Scientist: This site on a VOC family protein from an Alphaproteobacteria bacterium mixes histidines and charged groups with aromatic and aliphatic side chains. How can a nanobody cover the greasy parts while satisfying the polar ones?

The target is: MARIKHIALVTDDPAKTAEFYKQHFGLTELYRRPTDTGEKGVWLSDGYIYFAILKYGTGDAPKLGPGQTSDLRGIHHIGFQVDDIQETAAALEAAGVQPAPMDRSRPREVRPMGPPSEAVNLKYLGPDAVHFDVRQRGWDEAIELGMDRYELTPANEKAAE

The starting binder is: EVQLVESGGGLVQPGGSLTLSCAASGFTVDDYASAWYRQAPGKKRELVAGILQSGSTNYMDSVKGRFTISRDNAKNSVYLQMNSLRAEDTAVYYCATLYIEGDNPYKVWGQGTLVTVSS

Here is the predicted structure of the unmutated complex.
């Protein structure tokens, strides 16, 4: 069974928006990415969900789906963690599910090196052009690292292979 | 291109010291969390030490007090200082950074550097 593990929210002010959720719901900040003009993103978690709070600008047009503009705000996509990304991708494509315009799942010449199963992130369009991500791993590892929750067991280290 | 390159491995006596280096290119290493992993022959790769974007560090129990992870912004590098080395520390050591592209994380790995602790 797939699990919902990721939510991406687009906002004008990631730092202010992140502070709201931290203050009212006690979410933990995993990471932030500043720019010269402020915060491009802040990543939070409750220990389960990898919650991205992002700012899109004019250079993010490839990330917009049908009928969306650069003033998009609110939930942009959700992410499903699956047991077998190749099997899931084959089933989605056989069902006619369309890849999203900004699909980064395909090999890139400059993509970070590592075990292939860790590097794969597929992006699709669901009903009503809602974006969704599909991954096998990566979200749990980011939550663990960002929350200072190193669990050094042999089973947890399997992903590095 | 985004790359990590480890160096500094070698042969060392028990009780000795080594400093491993991990040079990053294509991104600023301080913007991300980084870690050192190791893999001994026939064993699974294990997390040894991590350093968060904030600078907070964490260590596996067996290396606490002996190993220190750090980074140097001027050299865009991550280091592992290994003191009081033991035979069980023999492994290939890998540097990894949790690189973020768009809104999703990716581990960037180096090629590894061999550490042998032997009399």
């Amino acid at each position: 069974m797939a699990r919902i593990k990721h939510i991406a929210l687009v906002t004008d002010d990631p730092a202010k928006t992140a502070e709201f959720y931290k203050q009212h719901f006690g979410l933990t900040e995993l990471y932030r990415r500043p720019t010269d003009t402020g915060e491009k993103g802040v990543w939070l978690s409750d220990g389960y969900i990898y919650f991205a709070i992002l700012k899109y600008g004019t250079g993010d047009a490839p990330k917009l789906g049908p009928g969306q503009t650069s003033d998009l705000r609110g939930i942009h996509h959700i992410g499903f963690q699956v047991d077998d990304i190749q099997e899931t991708a084959a089933a989605l494509e056989a069902a006619g599910v369309q890849p999203a315009p900004m699909d980064r799942s395909r090999p890139r010449e400059v993509r970070p090196m590592g075990p292939p199963s860790e590097a794969v992130n597929l992006k699709y369009l669901g009903p009503d052009a809602v974006h969704f991500d599909v991954r096998q791993r990566g979200w749990d590892e980011a939550i663990e690292l960002g929350m200072d929750r190193y669990e050094l067991t042999p089973a947890n280290e399997k992903a590095a292979e | 291109e985004v790359q990590l390159v480890e160096s500094g491995g070698g042969l060392v006596q028990p009780g000795g010291s080594l400093t491993l280096s991990c040079a990053a290119s294509g991104f600023t290493v301080d913007d991300y969390a980084s870690a050192w992993y190791r893999q001994a022959p026939g064993k699974k790769r294990e997390l040894v030490a991590g350093i968060l974007q904030s600078g907070s560090t964490n260590y596996m129990d067996s290396v606490k007090g002996r190993f220190t992870i750090s980074r140097d912004n001027a050299k865009n590098s991550v280091y592992l200082q290994m003191n009081s080395l033991r035979a069980e520390d023999t492994a290939v050591y890998y540097c990894a950074t949790l690189y973020i592209e768009g809104d999703n994380p990716y581990k960037v790995w180096g090629q590894g550097t061999l550490v042998t602790v032997s009399s």

Colleague: Every structure and outcome here reflects a computed view of the interface, with nothing measured. Numbering runs sequentially along each chain, without an antibody scheme.

Scientist: Binder Asp103, in CDR3, hydrogen-bonds to target His6, His77 and Trp43, touches Leu54 and pairs with Lys123, though near the like-charged Asp133. What would you anticipate from p.Asp103Phe?

Colleague: A predicted decline, with no reliable pose. A phenyl ring probably cannot replace the carboxylate's polar bonds.

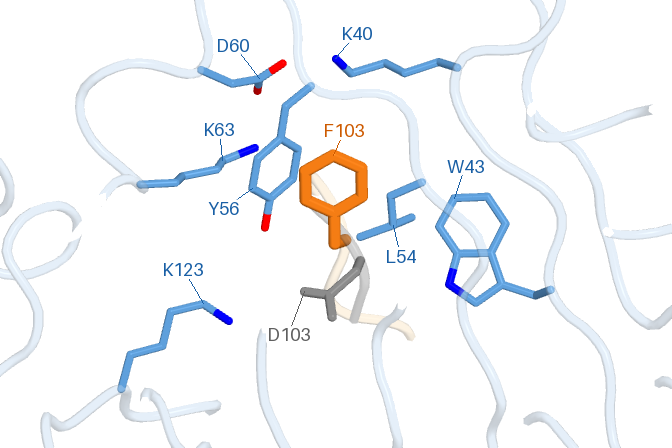
The p.Asp103Phe edit, old side chain gray and new orange, with target residues including Trp43, Leu54 and Lys123 in blue. The close-ups each come from a single predicted structure, whose polar contacts are dashed; the discussion ignores those that don't recur across predictions.

Scientist: Binder Ile51 in CDR2 has no steady contact, while Tyr106 in CDR3 touches target Ala119 and Asn121. Might p.Ile51Leu + p.Tyr106Phe bind more poorly?

Colleague: No, predicted binding is similar, and neither edit is kept. The pose shifts, Phe106 retains only target Ala119, and binder Glu101 loses its salt bridge to target Arg108.

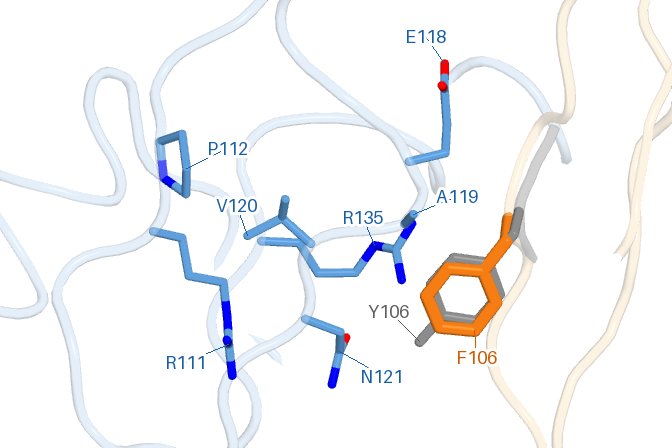
The p.Tyr106Phe edit with target Ala119 and Asn121.

Scientist: Does p.Asp103Val, replacing the carboxylate beside the target's histidines, change the hold?

Colleague: Yes, it is predicted to lose hold and finds no dependable placement. Valine is compact, so lost polarity seems a likelier cause than bulk.

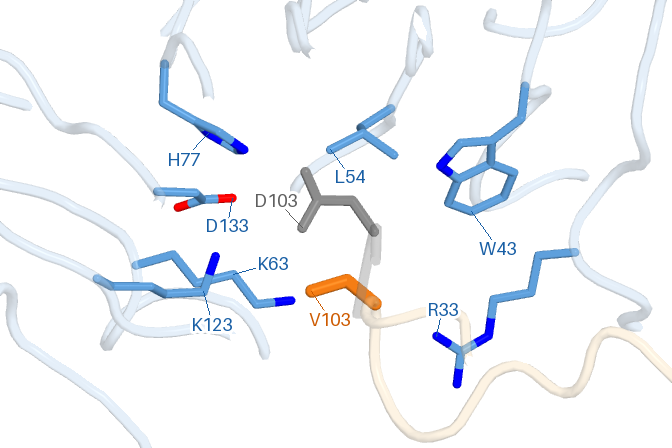
The p.Asp103Val edit with target His77 and Lys123.

Scientist: Binder Pro105 in CDR3 nestles against target Tyr50, Trp139 and Ala142, its backbone bonding to Arg135. Is p.Pro105Val likely to reinforce the interaction?

Colleague: No, it is expected to undermine it, leaving the pose uncertain. Valine is hydrophobic too, so proline's ring shape or rigidity may matter.

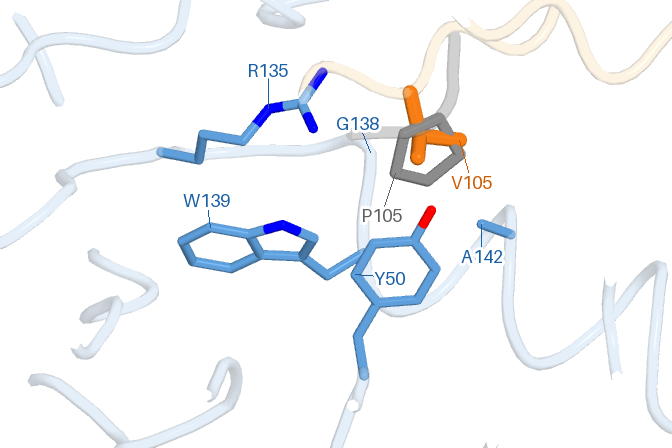
The p.Pro105Val edit with target Tyr50 and Trp139.

Scientist: What would you expect from p.Pro105Glu, in that same aromatic niche?

Colleague: A computed decline, without a settled pose. Burying a charge there probably adds to the cost of losing the ring.

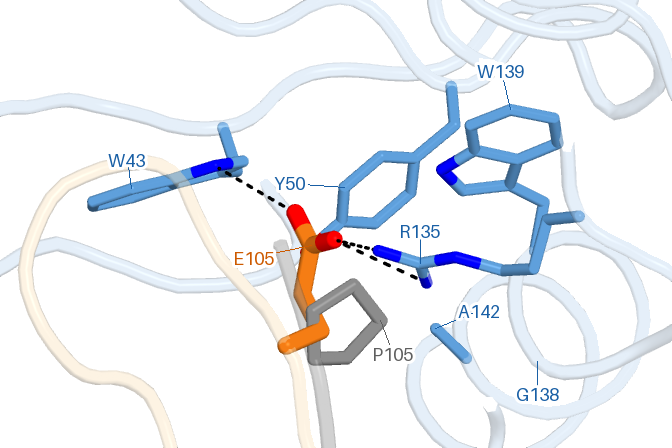
The p.Pro105Glu edit with target Tyr50, Arg135 and Trp139.

Scientist: Binder Asn58 in CDR2 bonds to target Asp148's backbone and touches Tyr150. Might p.Asn58Pro + p.Asp103Tyr, which also replaces the histidines' partner, bind more poorly?

Colleague: Yes, poorer binding is expected, and no clear pose emerges. Losing Asp103 could suffice, so the proline's effect is unknown.

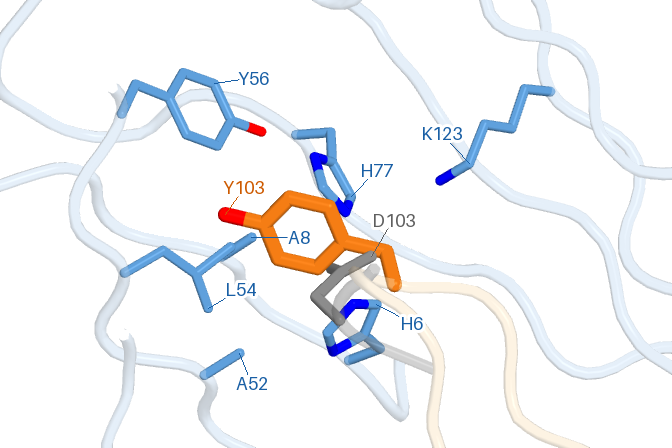
The p.Asp103Tyr edit laid onto the earlier pose, with target His6 and His77.

Scientist: With those same contacts at stake, does p.Asn58Ser + p.Asp103Tyr hold differently?

Colleague: Its predicted hold weakens, again without a trustworthy pose. The shared tyrosine is the likelier cause, though it is not isolated.

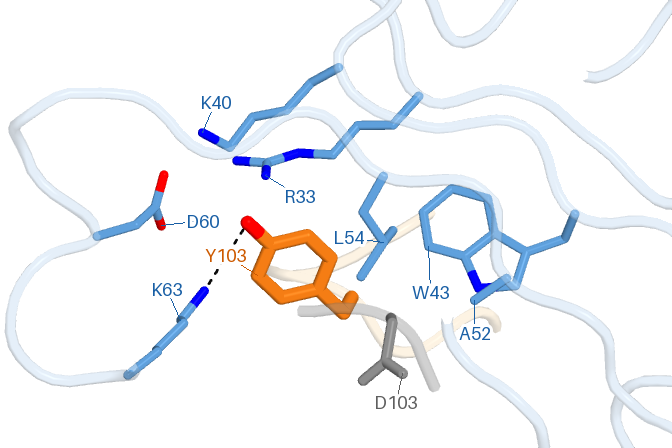
The p.Asp103Tyr edit with target Trp43 and Leu54.

Scientist: Binder Asp31 in CDR1 bonds through its backbone to target Tyr31. Would p.Asp31Tyr reinforce the interaction?

Colleague: No, predicted binding is left as is, so the starting design stays. The new tyrosine makes no lasting contact, suggesting that bond is dispensable.

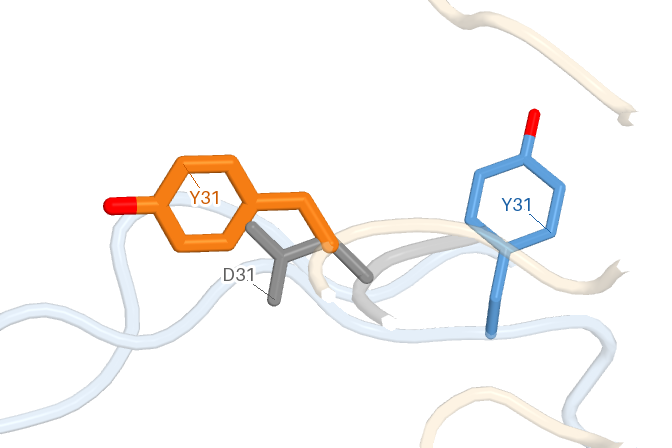
The binder's p.Asp31Tyr edit with target Tyr31.

Scientist: Binder Asn104 in CDR3 touches target Asn121 and hydrogen-bonds to Asp133 and Trp139. What do you anticipate from p.Asn104Tyr?

Colleague: Essentially no predicted change, so it is not kept. In a shifted pose, Tyr104 touches target Asn121 and bonds to Lys123, while binder Asp103 loses its histidine bonds. Gains and losses may cancel.

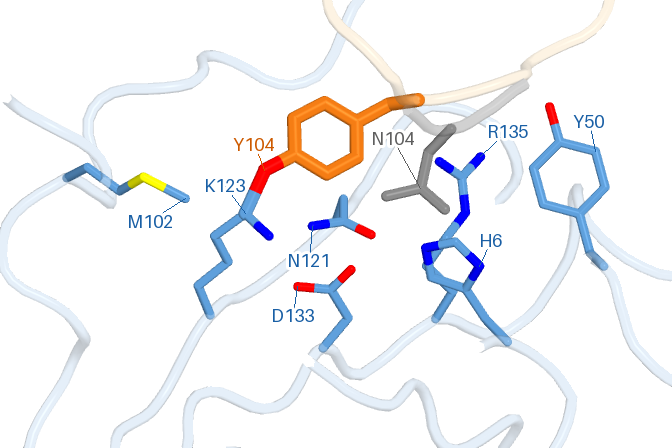
The p.Asn104Tyr edit with target Asn121 and Lys123.

Scientist: Might p.Pro105Thr, replacing the ring against target Tyr50 and Trp139, bind more poorly?

Colleague: Yes, that is the prediction, and the pose is unresolved. Like valine, branched threonine probably cannot reproduce proline's backbone constraint.

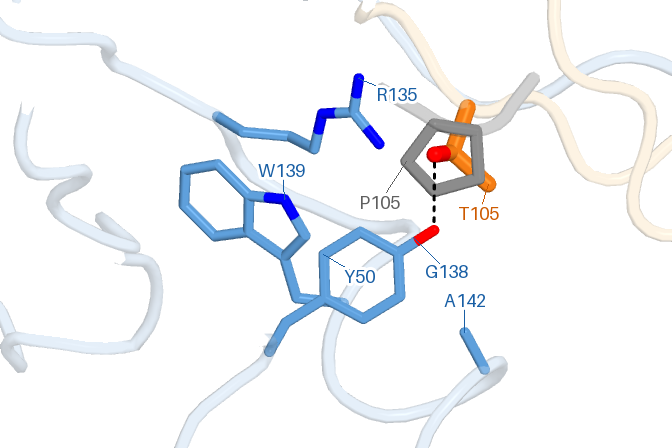
The p.Pro105Thr edit with target Tyr50 and Trp139.

Scientist: Binder Tyr99 in CDR3 lacks steady contacts, whereas Asn104 bonds to target Asp133 and Trp139. Does p.Tyr99Phe + p.Asn104Ser alter the hold?

Colleague: Yes, this mutant is predicted to hold far better and becomes the best design so far. Ser104 bonds to target Asn121 instead, and Phe99 has no steady partner. The pose shifts, bringing binder Tyr37 and Leu47 against target Glu144. A smaller residue at 104 may let the binder settle differently, but neither edit can take sole credit.

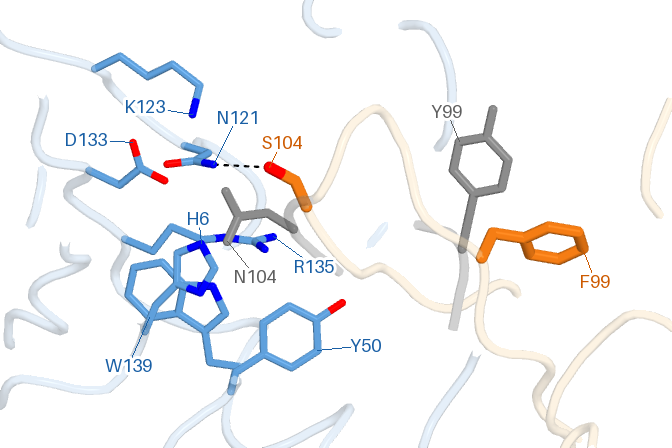
The p.Tyr99Phe + p.Asn104Ser edits with target Asn121, Asp133 and Trp139.

Scientist: In that design, binder Ala35 in CDR1 grazes target Leu145, and Pro105 still occupies its aromatic niche. Would p.Ala35Val + p.Pro105Tyr reinforce binding?

Colleague: No, predicted binding is greatly undermined, with no credible pose. That fits the other proline replacements, although Val35 may contribute.

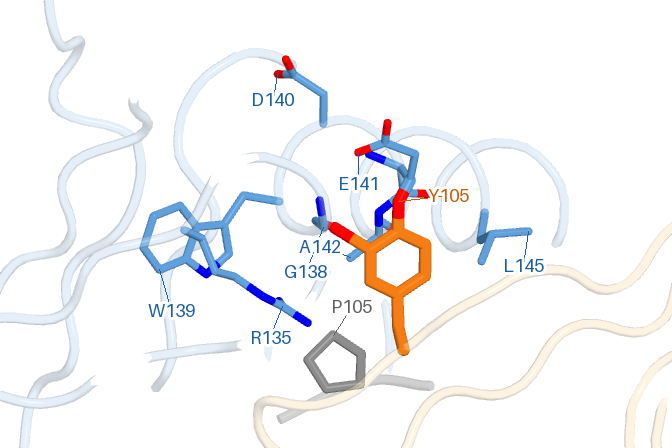
The p.Pro105Tyr edit with target Trp139 and Ala142.

Scientist: Binder Glu101 in CDR3 now just brushes target Arg106, while Asp103 bonds to the histidines. What about p.Glu101Tyr + p.Asp103Leu?

Colleague: A large predicted decline. The pose moves, and Tyr101 meets target Pro107. Leu103 still lies against target Trp43 and Leu54 but lacks the histidine bonds, suggesting packing alone is insufficient, though either edit could contribute.

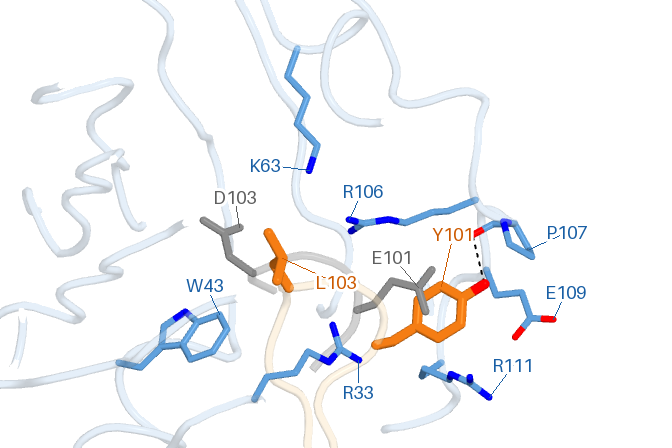
The p.Glu101Tyr + p.Asp103Leu edits with target Trp43, Arg106 and Pro107.

Scientist: Binder Asn58 now bonds to target Leu145's backbone and touches Met147, while binder Tyr106 rests on target Arg111. Might p.Asn58Asp + p.Tyr106Phe bind more poorly?

Colleague: Yes, far poorer binding is expected, with no firm pose. Aspartate cannot donate asparagine's hydrogen bond, which may explain it. Phe106 is tolerated in the earlier mutant, but its surroundings differ here.

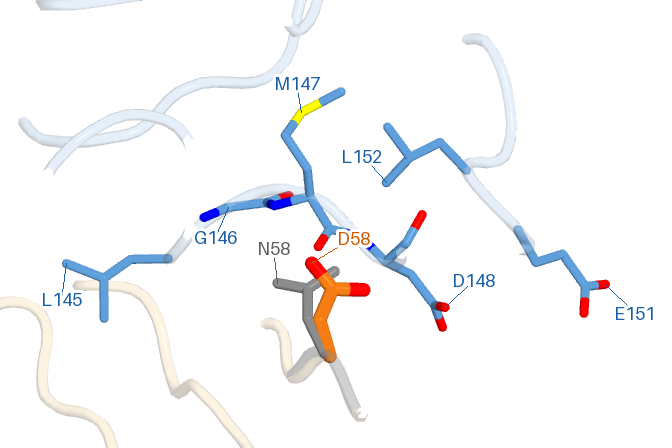
The p.Asn58Asp edit laid onto the earlier pose, with target Leu145, Met147 and Asp148.

Scientist: Binder Leu52 in CDR2 lies against target Leu145 and Gly146. Does p.Leu52Val change the hold?

Colleague: Yes, the modelled hold is far weaker. Val52 reaches only Gly146, and binder Tyr37 and Asn58 lose target Glu144 and Met147, respectively. Valine is probably too short for this helix surface.

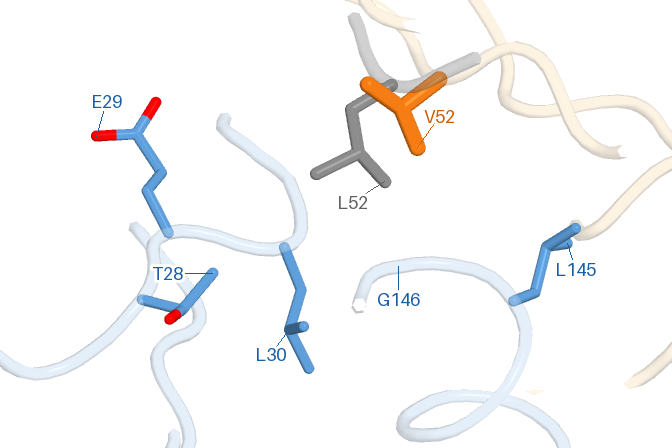
The p.Leu52Val edit with target Leu145 and Gly146.

Scientist: Binder Leu98 in CDR3 touches target Ala142 and Leu145. Is p.Leu98Trp likely to reinforce the interaction?

Colleague: Yes, reinforcement is predicted, making this the best design so far. Trp98 keeps those contacts and adds target Glu141, probably because its broad ring covers more of the helix. Binder Leu52 gains target Leu30, and binder Asn58 bonds to target Glu144's backbone instead of Leu145's, although binder Tyr37 loses Glu144.

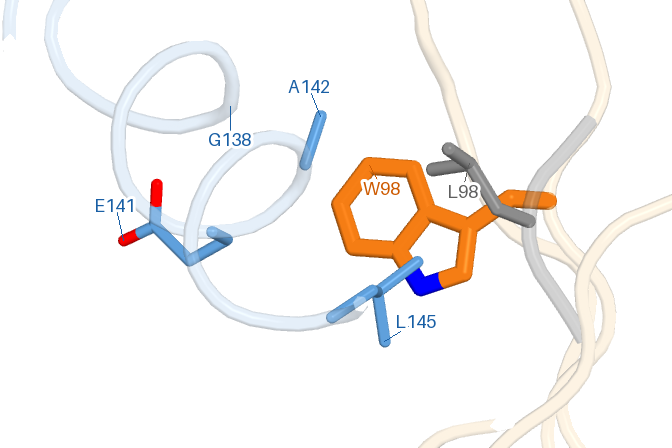
The p.Leu98Trp edit with target Glu141, Ala142 and Leu145.

Scientist: Binder Asp103 here engages target His6, His77, Lys123, Trp43 and Leu54. What would you anticipate from p.Asp103Gly?

Colleague: A predicted decline. Gly103 keeps only the backbone bond to Trp43. Binder Gly102 and Ser104 gain bonds to target Lys123 and Trp139, respectively, but these apparently cannot replace the carboxylate.

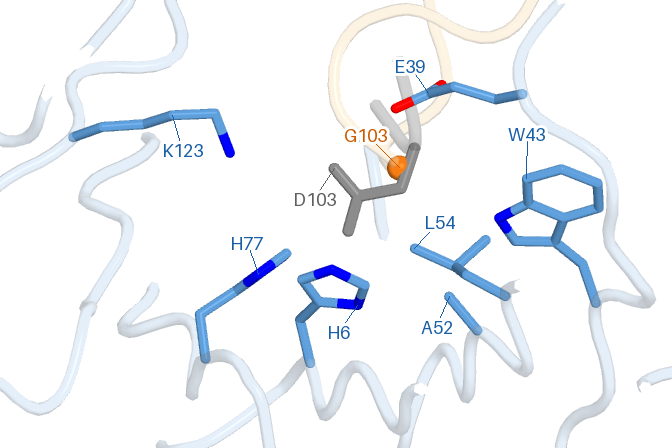
The p.Asp103Gly edit with target His6, Trp43 and His77.

Scientist: Which design comes out best overall?

Colleague: The one carrying p.Leu98Trp + p.Tyr99Phe + p.Asn104Ser, confidently modelled and predicted to bind far better than the start.

Its sequence is: EVQLVESGGGLVQPGGSLTLSCAASGFTVDDYASAWYRQAPGKKRELVAGILQSGSTNYMDSVKGRFTISRDNAKNSVYLQMNSLRAEDTAVYYCATWFIEGDSPYKVWGQGTLVTVSS

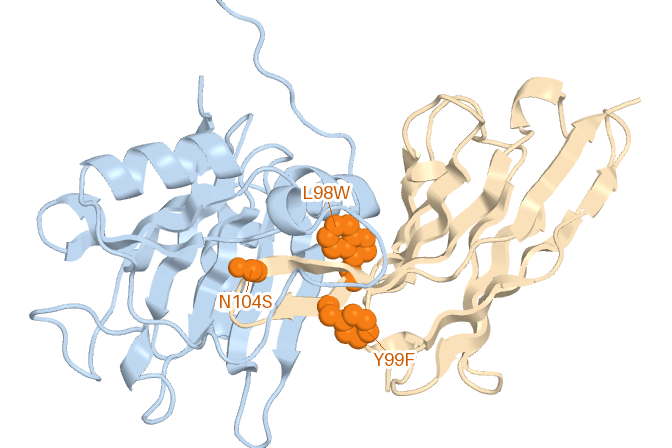
The whole final complex, target pale blue and binder pale orange, with side chains changed from the start as orange spheres.

Scientist: So what does this target want from a binder?

Colleague: The predictions favor aspartate at binder position 103, facing target His6, His77 and Lys123, and proline at 105, against target Tyr50 and Trp139. Between them, they favor small, polar Ser104, at least alongside Phe99.

Along the target helix from Glu141 to Gly146, they favor ample hydrophobic cover from binder Trp98 and Leu52, and probably a hydrogen-bond donor such as Asn58 for the target's backbone. They argue against shortening Leu52, replacing Pro105, or trading Asp103's carboxylate for an aliphatic group, an aromatic ring or glycine.